The site on this HPr family phosphocarrier protein from Gammaproteobacteria posed a problem of mixed chemistry. A largely helical face exposed methionines, an isoleucine and small residues with little to offer a hydrogen bond, while charged side chains lay close by. An antibody Fv had to cover the greasy surface without stranding those charges. All structures and outcomes here were computed, so they are plausible but untested.

The target sequence was: MQEASVTIINKLGLHARAAGKLVETTSQFSCDITIEKEGRNVDGKSIMAMMMLAAGKGTEILVKTNGEDEEAAITAILALINNRFDEDE

The starting antibody was: VH: EVQLVESGGGLVQPGGSLKLSCAASGFTFSKYNVHWVRQASGKGLEWVGRIESKRNNYATAYAASMRGRLTISRDDSKNTAFLQMNSLKSDDTAMYYCVIEMRQALQQWGQGTLVTVSS VL: DIVMTQSPLSLSVTPGEPASISCRSSQSLVSEYGLTYLEWYLQKPGQSPQPLIYLAKHRASGVPDRFSGSGSGTDFTLKIIRVEAEDAGTYYCMQSLQDPHTFGQGTRLEIK

Predicted starting complex, target first:
């Protein structure tokens, strides 16, 4: 099992397009992926769950991966988030 | 190893009923959506319907051509999905596949069970 | 219902040569979240279908890198860089954007 904290740094936060990018990334891995915000745990492979999390710029989230490819998954997720979900700002 | 084994196919007369089973093993069955897909001999693939996981309250969806004649259900305690077919017609003759949706695709397919509707 | 149209419906390819299969949808397969719900499946003779590509461009588990998917919107292509004998079978595209999910008619690939 892998865990890491990361801060949302893109201007619009985890909005519709960012959530789509996140799910496209997480769907490439077979492991279980969970995102935690303020004690709430949601499925990292569900667009609707990501949208309901309402994680804006400056929000700290905990990424949890558990399974065969858990290390590759958490590396890819952190890279995406730290690159502002491929957004210019 | 992930395995899906369909059963319950066979010969049935028009207007009859048949219940297909899909027995699953090697993974946490309750986490995943289950689809049924059919293929008439020498023809293409046709989506029949889906039952969603427990997380999505076992919601179902059906192809319009089958609506009103089909019920998809599942028993997660037995790792089994079902397709109840009623009012069968000759053009329902096909191989019926049970399919598990994983990672945004129809990843795991069973071997199929043959349904023949003939008088 | 979204209509999926494949071309060609049949092709015959010499081993080692490339192959390309086209799929066209009657409406865009791009969701409001920017994902493209187009999948490719291979059914080898006498077997159940197996997944090749999901979300238009991602290879399913265990699929060789000689297979690639491309396209967006309504026009999609499956390419095989160098066809091998084991690639023979019928290829189907499918949309999963909306219910009912719908398949193309299939493209039979034969090896010379």

Numbering runs sequentially along each chain, and residues with no chain label belong to the target.

The first candidate combined light-chain L35T and Y37W in CDR-L1, where the leucine lay against G20 and E24 and the tyrosine grazed I47. Predicted binding was reduced, and the starting design remained the current lead. No reliable pose emerged; threonine may have been too short, or tryptophan too bulky.

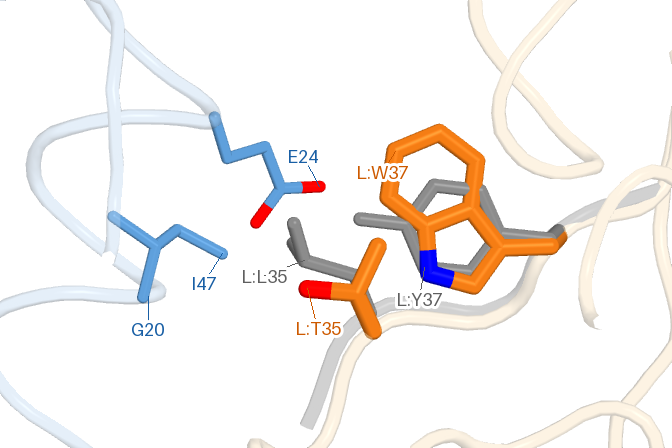
Light-chain L35T and Y37W overlaid on the earlier pose near G20, E24 and I47, with old side chains gray, new ones orange and target residues blue. These views use one predicted model apiece and draw its polar contacts as dashes; the text counts only contacts that most of the models share.

Heavy-chain Q104N shortened a CDR-H3 residue that brushed V23, S27 and K45, while light-chain Y37L removed the ring near I47. Predicted binding was essentially unchanged, and neither was kept. The asparagine hydrogen-bonded to the K45 and I47 backbone, and the leucine made no lasting contact. Heavy-chain R55 reached M52, and heavy-chain R103 left S30 for a salt bridge with D43, though approaching the like-charged K45. Gains and costs probably cancelled.

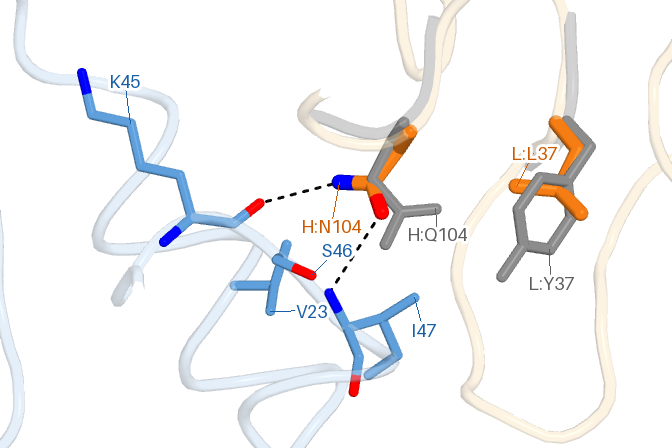
Heavy-chain Q104N and light-chain Y37L near V23, K45 and I47, with the old binder overlaid on the new pose.

Heavy-chain Q104H changed the same lightly engaged glutamine, together with light-chain L35R at the leucine on G20 and E24. The modelled interface deteriorated sharply, leaving no dependable pose. Arginine might have paired with E24, but perhaps fitted poorly against the helix at G20.

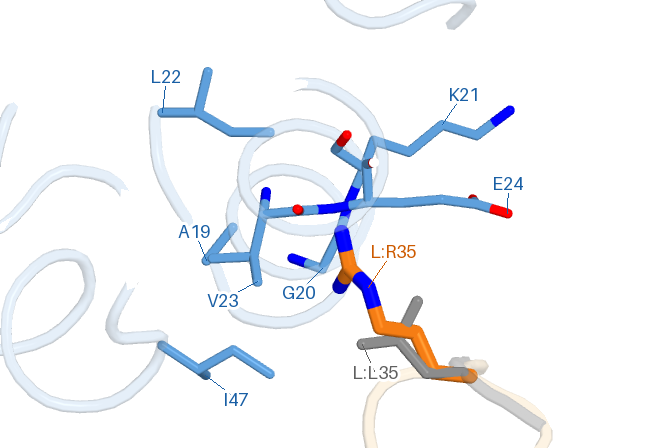
Light-chain L35R overlaid on the earlier pose near G20, K21 and E24.

Light-chain Y33Q replaced a ring resting on A16, I47 and M51, and light-chain G34R gave a side chain to its noncontacting neighbour. Predicted binding fell steeply, and the placement became uncertain. Glutamine would cover that nonpolar patch poorly, and arginine may have repelled R17.

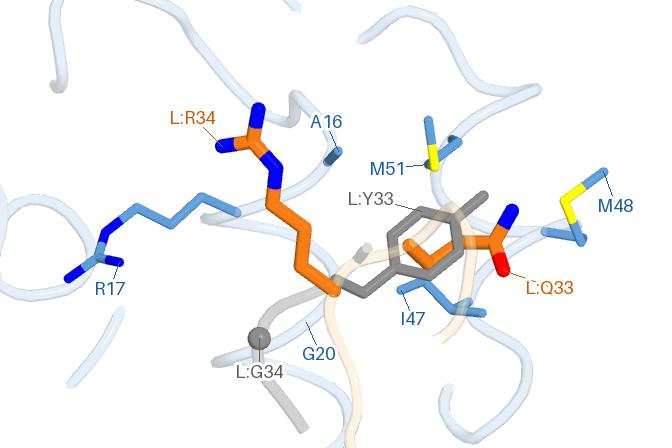
Light-chain Y33Q and G34R with A16, R17, I47 and M51.

Light-chain G34W enlarged that glycine, while light-chain H58I replaced a CDR-L2 histidine that hydrogen-bonded to E24 and touched Q28. Predicted binding improved greatly, making this the current lead. In a shifted pose, the tryptophan lay against R17 and the isoleucine against S27. Heavy-chain R55 met M52, heavy-chain R103 traded S30 for D43 near K45, and light-chain L35 left E24. An indole makes a good partner for arginine, which may have helped, but the substitutions' contributions could not be separated.

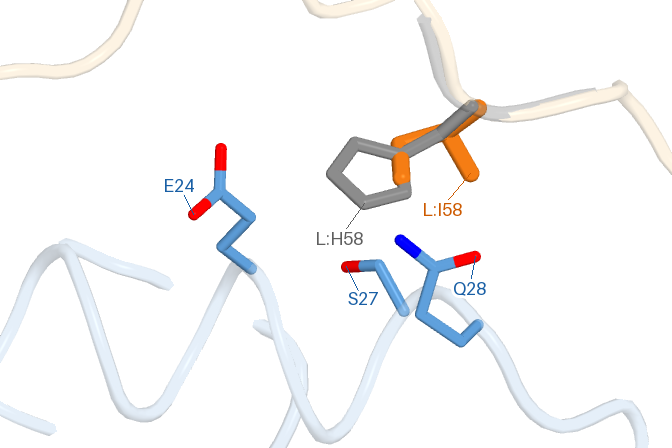
Light-chain H58I near E24, S27 and Q28, with the old binder overlaid on the new pose.

Light-chain Y33F removed the hydroxyl from the ring on A16, I47 and M51, and light-chain L35Q made polar a residue now touching G20 and I47. The modelled interface deteriorated badly and had no trustworthy pose. Burying an amide was a plausible cost, though the hydroxyl might also have mattered.

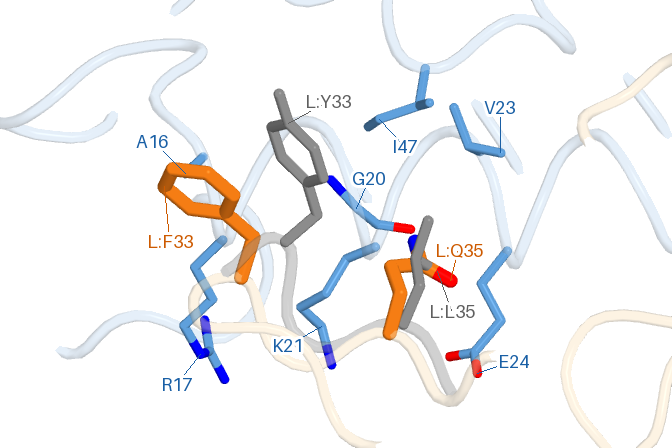
Light-chain Y33F and L35Q overlaid on the earlier pose near A16, G20 and I47.

Heavy-chain Q104N returned, the glutamine by now bonding to the K45 and I47 backbone, alongside light-chain Y33M on the A16 patch. Predicted binding was much reduced, with the complex poorly defined. Asparagine had been tolerated in the earlier background, so suspicion fell on exchanging a flat ring for a flexible chain.

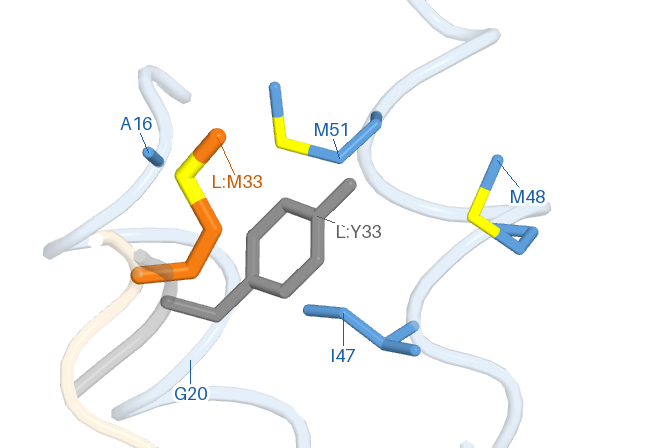
Light-chain Y33M overlaid on the earlier pose near A16, I47 and M51.

Light-chain Y33D put an acid on that patch, while light-chain I58L reshaped the contact with S27. A large reduction in predicted binding followed, and no clear pose survived. Stripping water from a carboxylate against nonpolar residues seemed the likelier penalty.

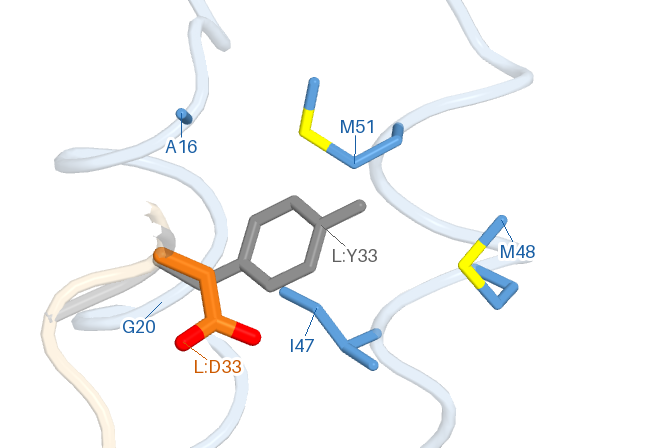
Light-chain Y33D overlaid on the earlier pose near A16, I47 and M51.

Light-chain Y33E placed a longer acid there, paired with light-chain Y54P at a framework tyrosine skimming S27. Predicted binding dropped heavily, and the antibody found no settled position. The charge presumably suited the patch no better, and proline could have distorted the approach to CDR-L2.

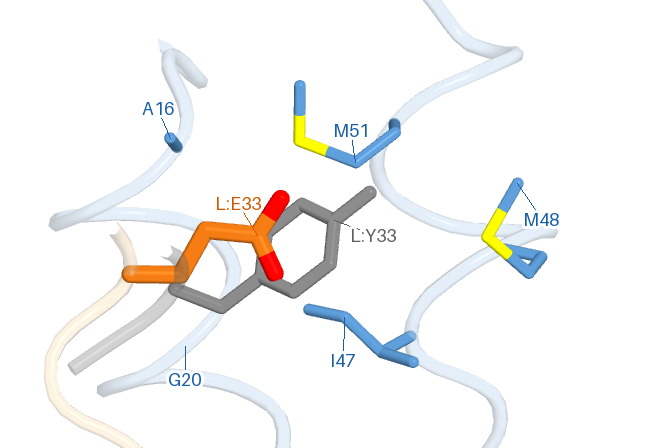
Light-chain Y33E overlaid on the earlier pose near A16, I47 and M51.

Light-chain L35F and I58F put rings in place of the aliphatic contacts with G20 and I47, and with S27, respectively. The modelled interface became far poorer, its geometry unresolved. Both remained hydrophobic, so size or shape was the probable difficulty.

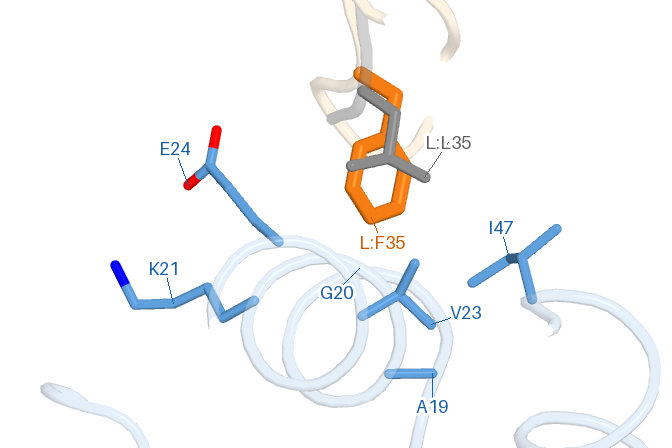
Light-chain L35F overlaid on the earlier pose near G20, V23, E24 and I47.

Light-chain V30L lengthened a residue without steady target contact, and light-chain Y54F removed the hydroxyl from the ring skimming S27. Predicted binding improved, and this candidate became the current lead. The phenylalanine settled onto S27, the new leucine stayed clear of the target, and light-chain L35 regained E24. Heavy-chain R55 lost M52 and heavy-chain Q104 lost I47. Closer ring packing may have outweighed those losses, although an indirect effect of the leucine was possible.

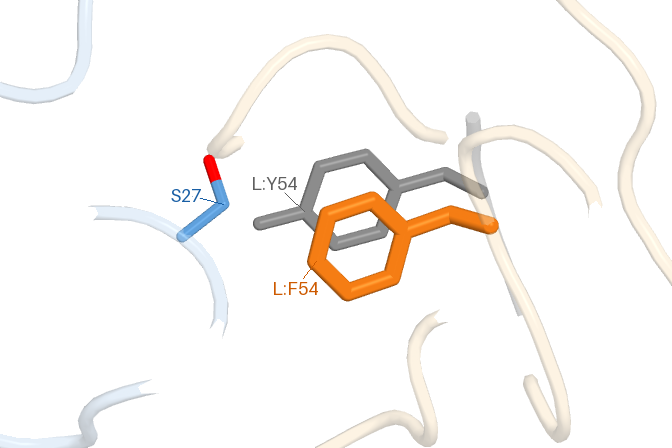
Light-chain Y54F beside S27.

Heavy-chain Y32H in CDR-H1 and E101Q in CDR-H3 altered residues that made no consistent contact with the target. The modelled interface improved, and both were carried forward in the current lead. Neither new residue engaged the target, yet heavy-chain R55 recovered M52 and heavy-chain Q104 recovered its packing and backbone bond at I47. The loops may have been better positioned, but direct contacts did not explain why.

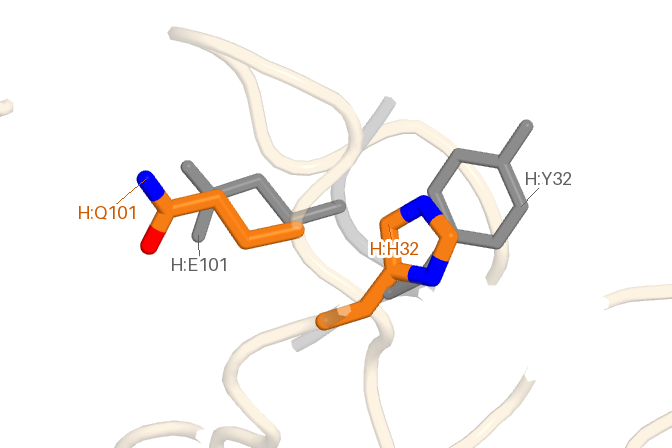
Heavy-chain Y32H and E101Q, with no target residue near enough to draw.

Light-chain L35M replaced a leucine now nestled among G20, V23, E24 and I47, and light-chain L55Q changed one just reaching S27. Predicted binding was severely reduced, without a credible pose. Methionine may have lacked the branched shape needed, though the glutamine could also have contributed.

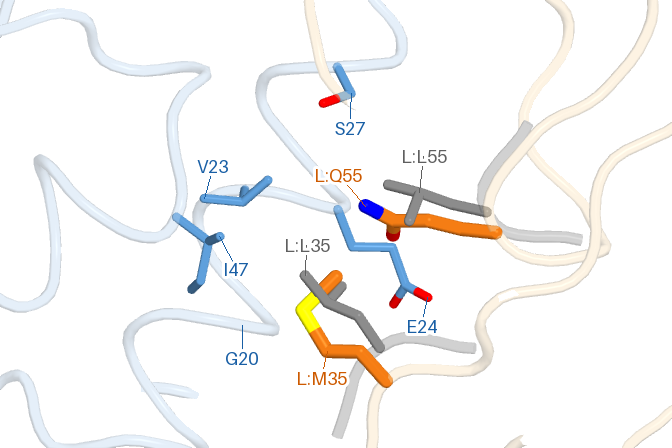
Light-chain L35M and L55Q overlaid on the earlier pose near G20, V23, E24, S27 and I47.

Light-chain Y37L and L55Y exchanged ring and leucine at the marginal contacts with I47 and S27. Predicted binding was reduced. The new tyrosine reached V23 and the leucine made no steady contact, while heavy-chain Q104 lost its backbone bonds and heavy-chain R55 left M52. Added bulk may have levered the heavy chain away.

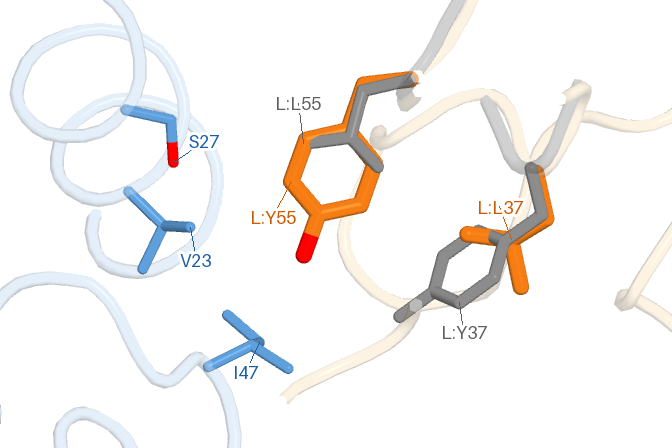
Light-chain L55Y and Y37L with V23, S27 and I47.

Heavy-chain R103D reversed the charge paired with D43, and heavy-chain Q104M removed the amide at the K45 and I47 backbone. The modelled interface deteriorated drastically, and the pose was indeterminate. Aspartate would probably repel D43, and methionine could not supply comparable hydrogen bonds.

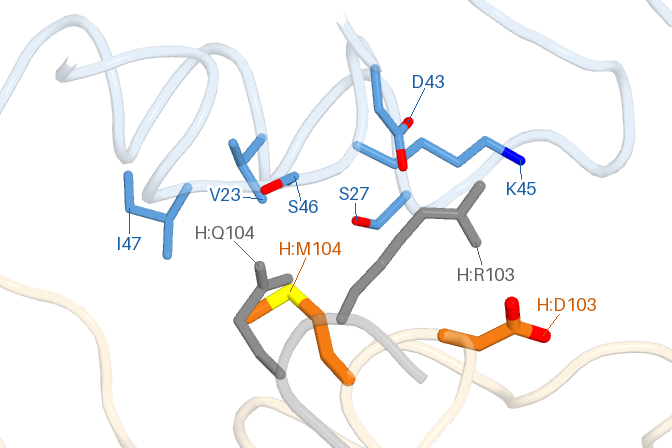
Heavy-chain R103D and Q104M overlaid on the earlier pose near D43, K45 and I47.

Light-chain L35P replaced the leucine between V23 and I47, while light-chain K57R changed the salt-bridge partner of E24. Predicted binding was far weaker, with no convincing placement. Arginine preserved the charge, so lost packing and a proline-constrained loop seemed more likely causes.

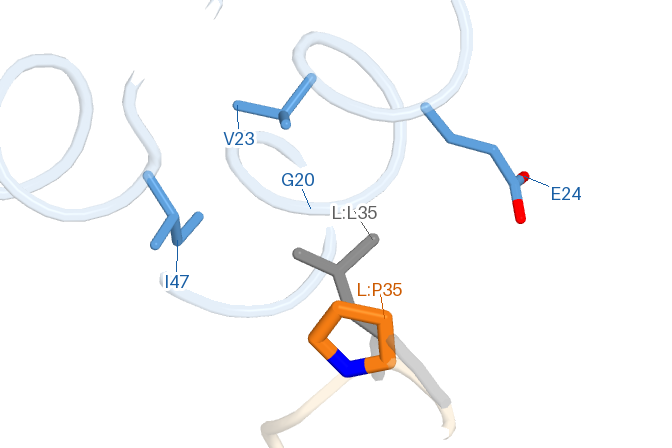
Light-chain L35P overlaid on the earlier pose near G20, V23, E24 and I47.

Light-chain Y33I put a branched side chain on A16, I47 and M51, and light-chain Y37W enlarged the ring grazing I47. Predicted binding was greatly reduced. Both new residues kept their predecessors' partners, so the contacts alone did not account for the loss.

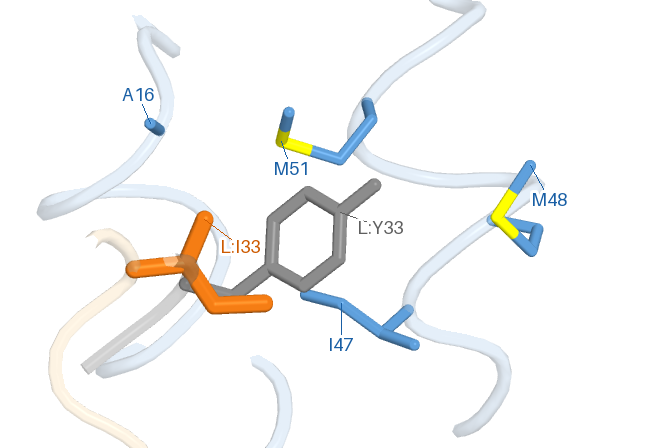
Light-chain Y33I with A16, I47, M48 and M51.

Light-chain Y33P removed the ring from that patch, and light-chain K57H shortened the residue paired with E24. The modelled interface deteriorated markedly, yielding no reliable arrangement. Proline would cover less surface, and a mostly neutral histidine would probably forfeit the salt bridge.

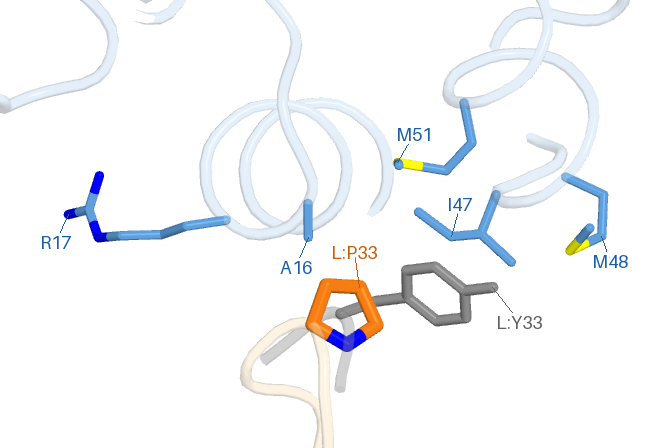
Light-chain Y33P overlaid on the earlier pose near A16, I47 and M51.

The best design therefore carried light-chain V30L, G34W, Y54F and H58I with heavy-chain Y32H and E101Q. Its interface was confidently modelled, and its predicted binding was greatly improved over the start.

Its sequence was: VH: EVQLVESGGGLVQPGGSLKLSCAASGFTFSKHNVHWVRQASGKGLEWVGRIESKRNNYATAYAASMRGRLTISRDDSKNTAFLQMNSLKSDDTAMYYCVIQMRQALQQWGQGTLVTVSS VL: DIVMTQSPLSLSVTPGEPASISCRSSQSLLSEYWLTYLEWYLQKPGQSPQPLIFLAKIRASGVPDRFSGSGSGTDFTLKIIRVEAEDAGTYYCMQSLQDPHTFGQGTRLEIK

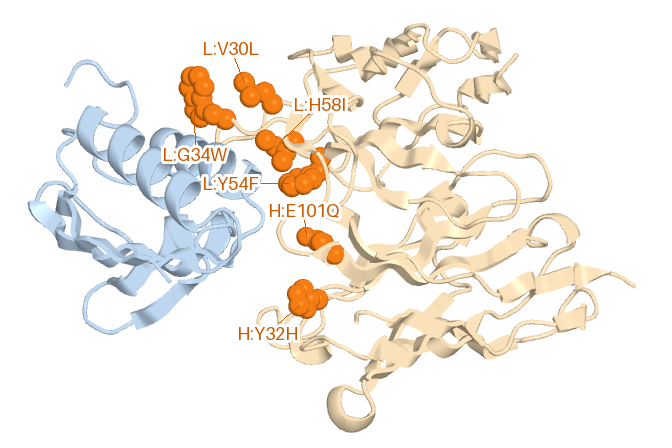
The final complex, with the target pale blue, the binder pale orange and side chains differing from the start as orange spheres.

The predictions favored a nonpolar centre in CDR-L1: light-chain Y33 over A16, I47 and M51, light-chain L35 among G20, V23, E24 and I47, and light-chain W34 against R17. Beside it, they favored hydrophobic light-chain F54 and I58 at S27, the latter also reaching Q28, and heavy-chain R55 lying on M52. Polar anchoring came from positive light-chain K57 at E24 and heavy-chain R103 at D43, with the heavy-chain Q104 amide at the K45 and I47 backbone.

They argued against charge or polarity in that centre, prolines at the interface, and an acid facing D43. Every candidate replacing light-chain Y33 or L35 fared worse, even with a hydrophobic substitute. Because substitutions always came in pairs, these preferences remained inferences, but they pointed to preserving the shape of the centre and exploring its edges.